# Substitutions in a minibinder against a Cyclobacteriaceae phage protein

The target is a phage protein from Cyclobacteriaceae.

Target sequence: MISEKELKELKARLPYGYFKKTIEKSGMSERSVAYFFSGQSYNLDIHAAAIQVADEYEELKAVKLKRKNAVSHG

Starting binder: QKEEEEEEKEIKKIMSFILKIIKSLLKKAREKAKSKKAKEKLIFLEAEYDDISDAFVKQEGGDEEPGMESGLKKLIYELIIFLKRLSQ

Predicted starting complex, target first:
Amino acid sequence: MISEKELKELKARLPYGYFKKTIEKSGMSERSVAYFFSGQSYNLDIHAAAIQVADEYEELKAVKLKRKNAVSHG
Amino acid sequence: QKEEEEEEKEIKKIMSFILKIIKSLLKKAREKAKSKKAKEKLIFLEAEYDDISDAFVKQEGGDEEPGMESGLKKLIYELIIFLKRLSQ
């Protein structure tokens, strides 16, 4: 269900450590998650977990940006 | 500050070189991995490599992610062991 392009775009949103974080959030095996990120298989639960990891990372970056601006501007 | 910028450029060059070496070793492992079990291990190692490589590419002008150096060392160690087993 995920194209090569969609997979690349998803990986671009993910933080360092996304492989381990996706394993933890999905509850799936390391093998299953590795196959998903290599594009050799598709699993809806792994895909959803990876999106959640990306969404949480983007939210964390937004919080850090607010803190940086508040400190810098005073 | 000029010295810090030059040091950062040198560290980035060293990291890029190390990542290229690991990629070359992964290509060699791909040629030697014949069994199903060996091919599955290779996919895992490649996933770990992509995690580090993607983070390195994305860090232009930003803060370094914690634990990336440690993760790189672990990947090198695991790859060396894997290649030694493939040679037996």

All structures and binding effects described here come from computation, not measurement.

## Step 1: D50→Y

Binder D50, in helix 2, forms a salt bridge with target K11. True or false: D50→Y would outperform the starting design, our initial baseline.

Prediction: False, it does far worse. No reliable bound pose emerges, probably because tyrosine cannot supply the charge that pairs with K11.

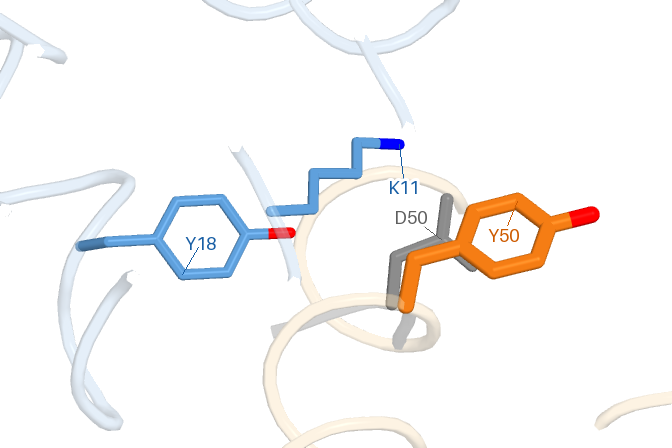
D50→Y laid onto the earlier pose near target K11 and Y18, with the old side chain gray, the new one orange and target residues blue. The close-ups each come from a single predicted structure, whose polar contacts are dashed; the text goes by what most predictions agree on, which may be fewer bonds.

## Step 2: A55→M

Binder A55, in helix 2, rests against target Y16. Before I order A55→M, does it hurt binding?

Prediction: Yes, severely. The model cannot place this variant with confidence, which suggests that a larger side chain fits poorly beside Y16.

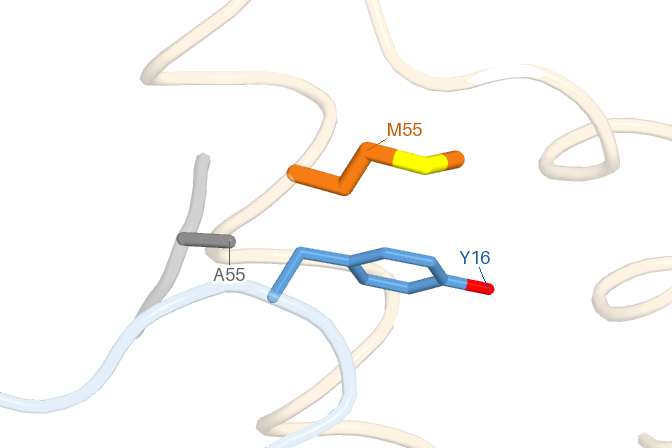
A55→M beside target Y16.

## Step 3: K58→E

Binder K58, in helix 2, hydrogen-bonds to the target backbone at K11 and L14 and touches A12. Is K58→E worth synthesizing for tighter binding?

Prediction: No, it probably binds worse. Its pose is uncertain. Lysine can donate hydrogen bonds to backbone carbonyls, whereas glutamate would likely repel them.

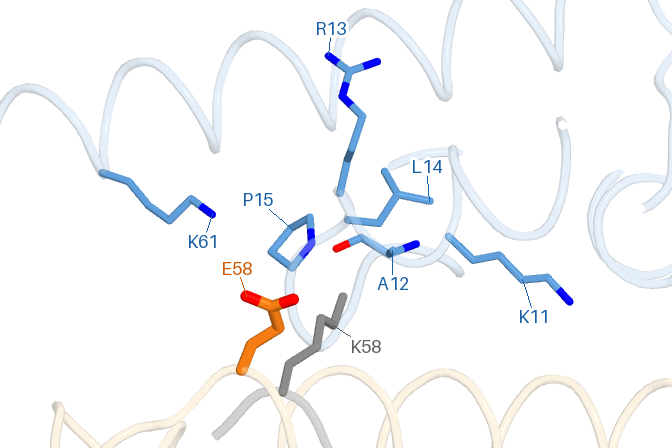
K58→E near target K11, A12 and L14.

## Step 4: E65→M

Binder E65, in helix 3, lies against target Y16. True or false: E65→M would beat the baseline.

Prediction: True, and it becomes the new baseline. M65 makes no lasting target contact, but binder E60 gains a hydrogen bond to target Y57, so the benefit may be indirect.

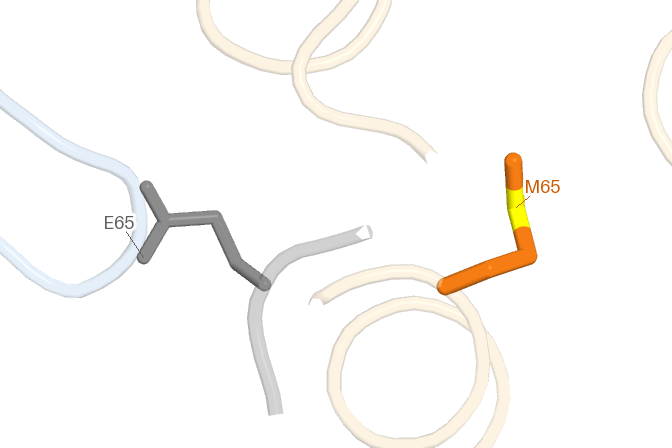
E65→M, with the old binder laid onto the new pose and no target residue close enough to draw.

## Step 5: E40→D

Binder E40, in helix 2, packs against target R31 and Y35 and forms a salt bridge with R31. Would ordering E40→D cost me binding?

Prediction: No, it helps greatly and is carried forward. D40 keeps those contacts and adds a hydrogen bond to Y35, while binder K36 now sits near the like-charged R31. The shorter side chain seems to position its carboxylate to serve both partners.

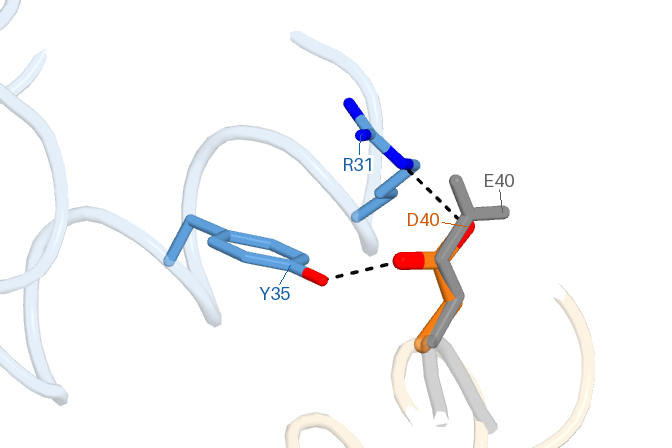
E40→D with target R31 and Y35.

## Step 6: K36→S

Binder K36, in helix 2, holds a positive charge close to target R31. Is K36→S worth making?

Prediction: Probably not; binding looks unchanged, and the baseline keeps K36. S36 has no persistent target contact. The repulsion it removes was perhaps weak, since a flexible lysine can turn toward water.

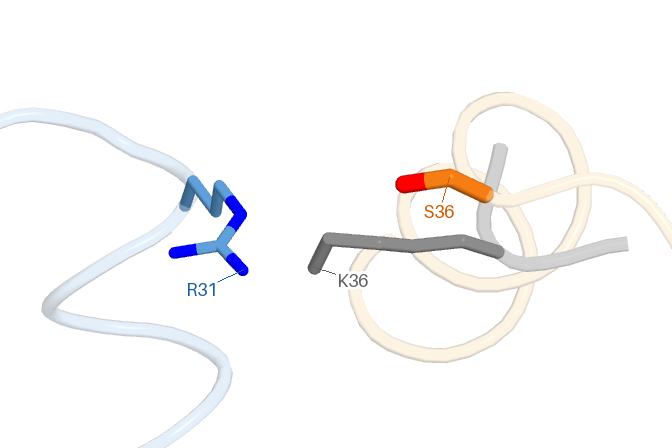
K36→S near target R31.

## Step 7: A55→W

Binder A55 sits against target Y16. True or false: A55→W would bind better than the baseline.

Prediction: False, it falls far behind. W55 still touches Y16, but the hydrogen bond from binder E60 to target Y57 disappears. As with methionine, the added bulk probably disturbs a close fit.

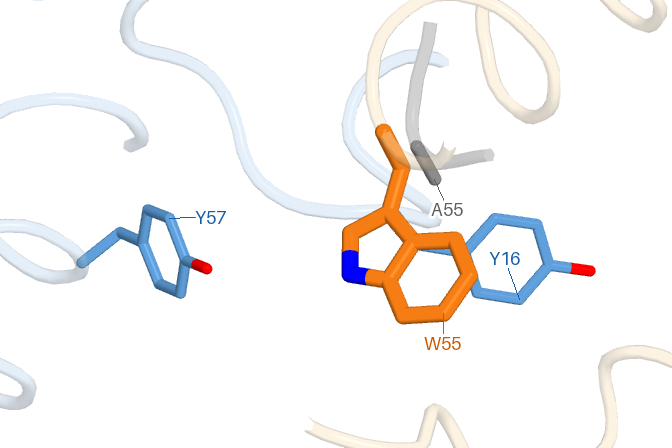
A55→W with target Y16 and Y57.

## Step 8: E48→R

Binder E48, in helix 2, leans on target F19. Before E48→R goes on the order sheet, does it harm binding?

Prediction: Yes, binding suffers badly. R48 still meets F19, but binder D51 stops packing against that ring, and binder I43 picks up target Q40. The longer, oppositely charged side chain may shift how the helix sits.

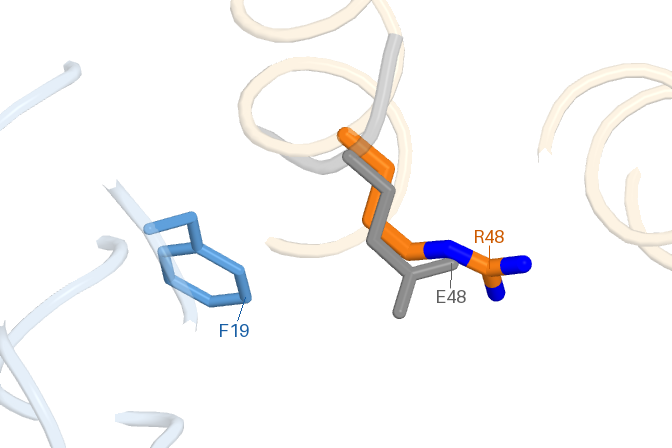
E48→R beside target F19.

## Step 9: I43→Y

Binder I43, in helix 2, packs against target A34 and Y35. Should I synthesize I43→Y for tighter binding?

Prediction: No, it likely binds worse. Y43 touches target Y35, S38 and Q40 and hydrogen-bonds to Q40, but leaves A34. The new contacts apparently do not make up for isoleucine's compact hydrophobic fit.

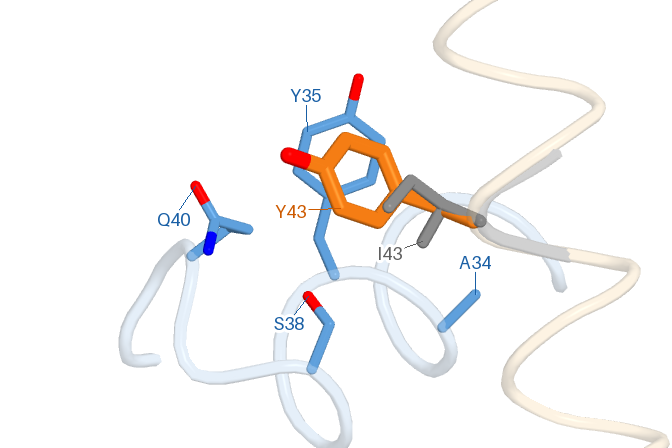
I43→Y among target A34, Y35, S38 and Q40.

## Step 10: D51→S

Binder D51, in helix 2, nestles against target G17, Y18 and F19 and hydrogen-bonds to the backbone of each. True or false: D51→S would outperform the baseline.

Prediction: False, by a wide margin. No dependable pose is found. Backbone NH groups at the start of a helix, as here, suit a carboxylate, and serine likely lacks the charge and reach to replace it.

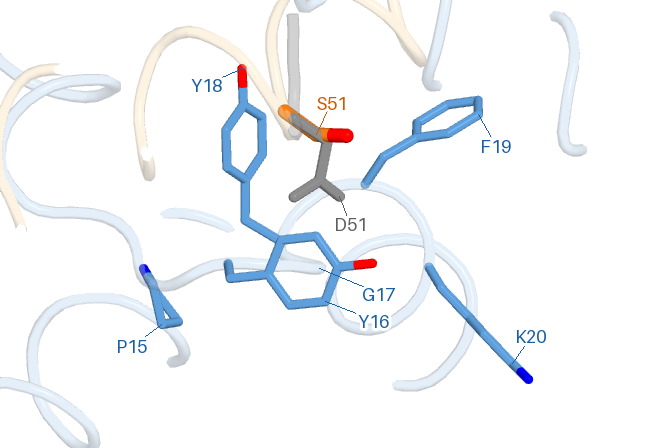
D51→S near target G17, Y18 and F19.

## Step 11: F44→W

Binder F44, in helix 2, contacts target F19 and E30. If I order F44→W, does binding suffer?

Prediction: Yes, considerably. W44 keeps F19 but loses E30, while binder D51 gains contact with target Y16. The larger ring may be hard to accommodate, though the contacts do not explain so large a drop.

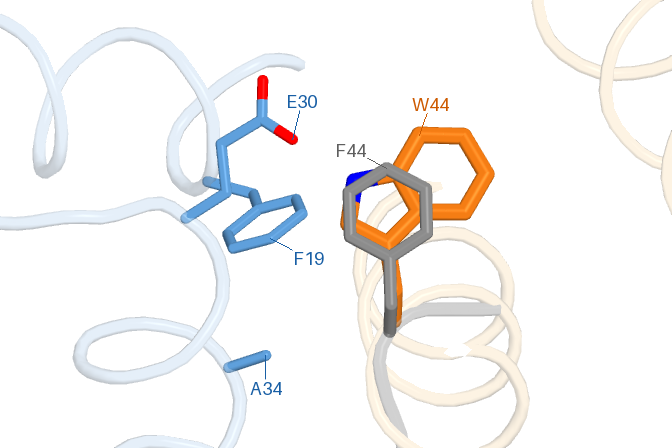
F44→W with target F19, E30 and A34.

## Step 12: E31→K

Binder E31, in helix 1, has no steady contact with the target. Is E31→K worth synthesizing?

Prediction: Probably not; it roughly ties, and the baseline stands. K31 also stays clear of the target, which is presumably why reversing the charge matters little.

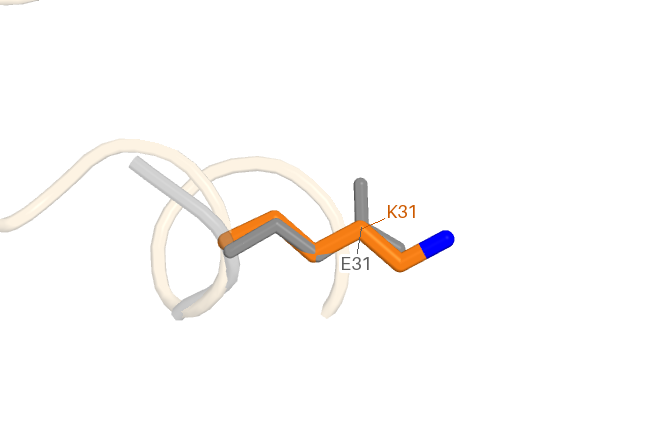
E31→K, with no target residue near enough to draw.

## Step 13: I52→V

Binder I52, in helix 2, only grazes target Y16. True or false: I52→V would improve on the baseline.

Prediction: False, it underperforms. V52 does pack against Y16, so the contacts do not account for the loss. Valine's weaker preference for helices may contribute.

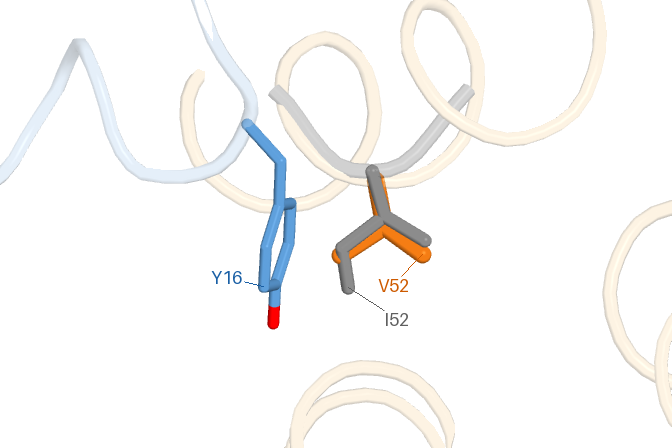
I52→V beside target Y16.

## Step 14: D51→G

Binder D51 hydrogen-bonds to the target backbone from G17 to F19. Before I order D51→G, will it weaken binding?

Prediction: Yes, drastically. The variant has no convincing pose. Glycine offers no side chain to accept those bonds and may also loosen the helix.

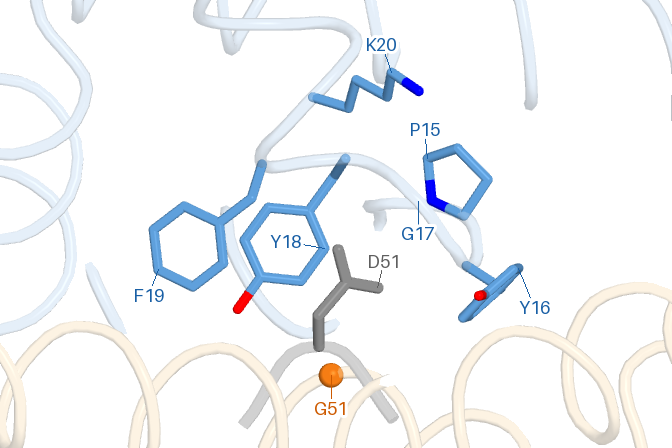
D51→G near target G17, Y18 and F19.

## Step 15: D51→Q

Binder D51 engages target G17, Y18 and F19 through its carboxylate. Is D51→Q, with an amide instead, worth making?

Prediction: No, it probably binds much worse. Q51 keeps the backbone hydrogen bonds, and both it and binder I52 pack against target Y16. However, binder D40, A47 and E48 lose their packing on target R31, A34 and F19, respectively. Together with serine and glycine, this suggests the site needs aspartate's particular length and charge.

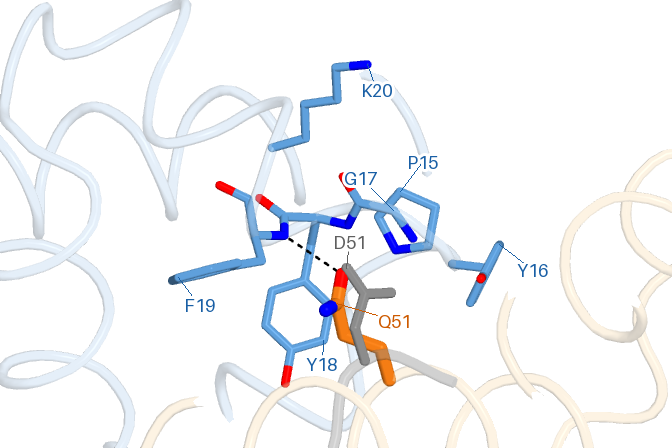
D51→Q with target Y16, G17, Y18 and F19.

## Step 16: D50→V

Binder D50 pairs with the positive charge of target K11. True or false: D50→V would surpass the baseline.

Prediction: False, it is far weaker. Its placement on the target is unresolved. Tyrosine and valine differ greatly in size, so the missing salt bridge is the likely common cause.

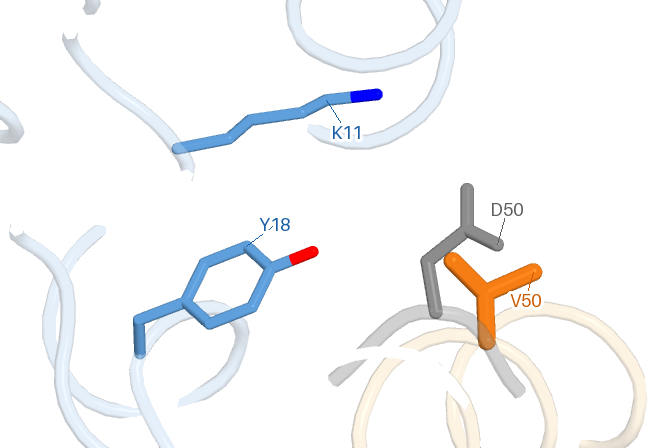
D50→V near target K11 and Y18.

## Step 17: F44→E

Binder F44 lies against target F19 and E30. Before I put F44→E on the order sheet, does it hurt binding?

Prediction: No, it helps, and it becomes the baseline. E44 leaves F19, packs against target E30 and R31, and forms a salt bridge with R31. That pairing, unavailable to phenylalanine or tryptophan, seems to outweigh having binder E44 and E48 near the negative E30.

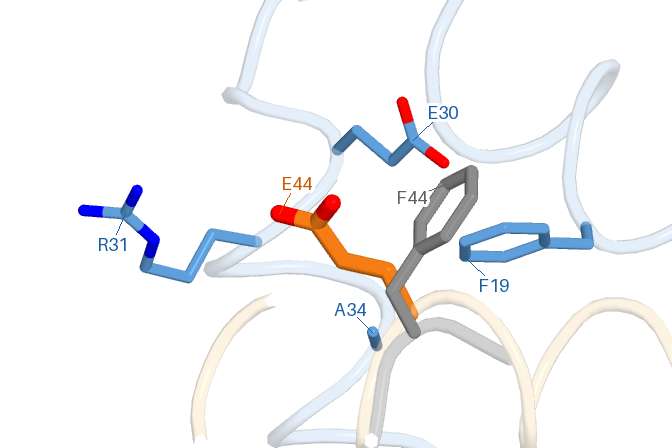
F44→E with target F19, E30, R31 and A34.

## The resulting design

The best design carries E40→D/F44→E/E65→M. It is predicted to bind far better than the starting design, and its interface is modelled with confidence.

Final binder: QKEEEEEEKEIKKIMSFILKIIKSLLKKAREKAKSKKAKDKLIELEAEYDDISDAFVKQEGGDEMPGMESGLKKLIYELIIFLKRLSQ

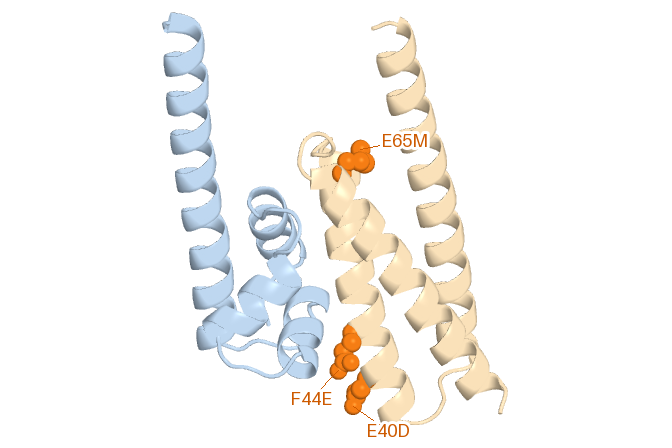
The whole final complex, with the target pale blue, the binder pale orange and side chains that differ from the start as orange spheres.

## What this target wants from a binder

Helix 2 of the binder carries most of the interface, and the predictions favor well-placed acidic side chains along it. D51 caps the target backbone from G17 to F19, D50 pairs with target K11, and D40 and E44 both pair with target R31. Length appears to matter too: at position 40, aspartate beats glutamate and adds a bond to target Y35.

Elsewhere on this helix, the predictions favor a compact hydrophobe such as I43 against target A34 and Y35, a small A55 beside target Y16, and K58 as a donor to the target backbone. They also prefer binder E48 to arginine and I52 to valine. Beyond the helix, methionine at binder position 65 is preferred to glutamate, perhaps because binder E60 then reaches target Y57.

They disfavor removing the acid at binder position 50 or 51, reversing the charge at 48 or 58, and adding bulk at 43, 44 or 55. The substitutions tried at 31 and 36 make little predicted difference. An added contact is not enough on its own, since several variants gain one and are still expected to bind worse.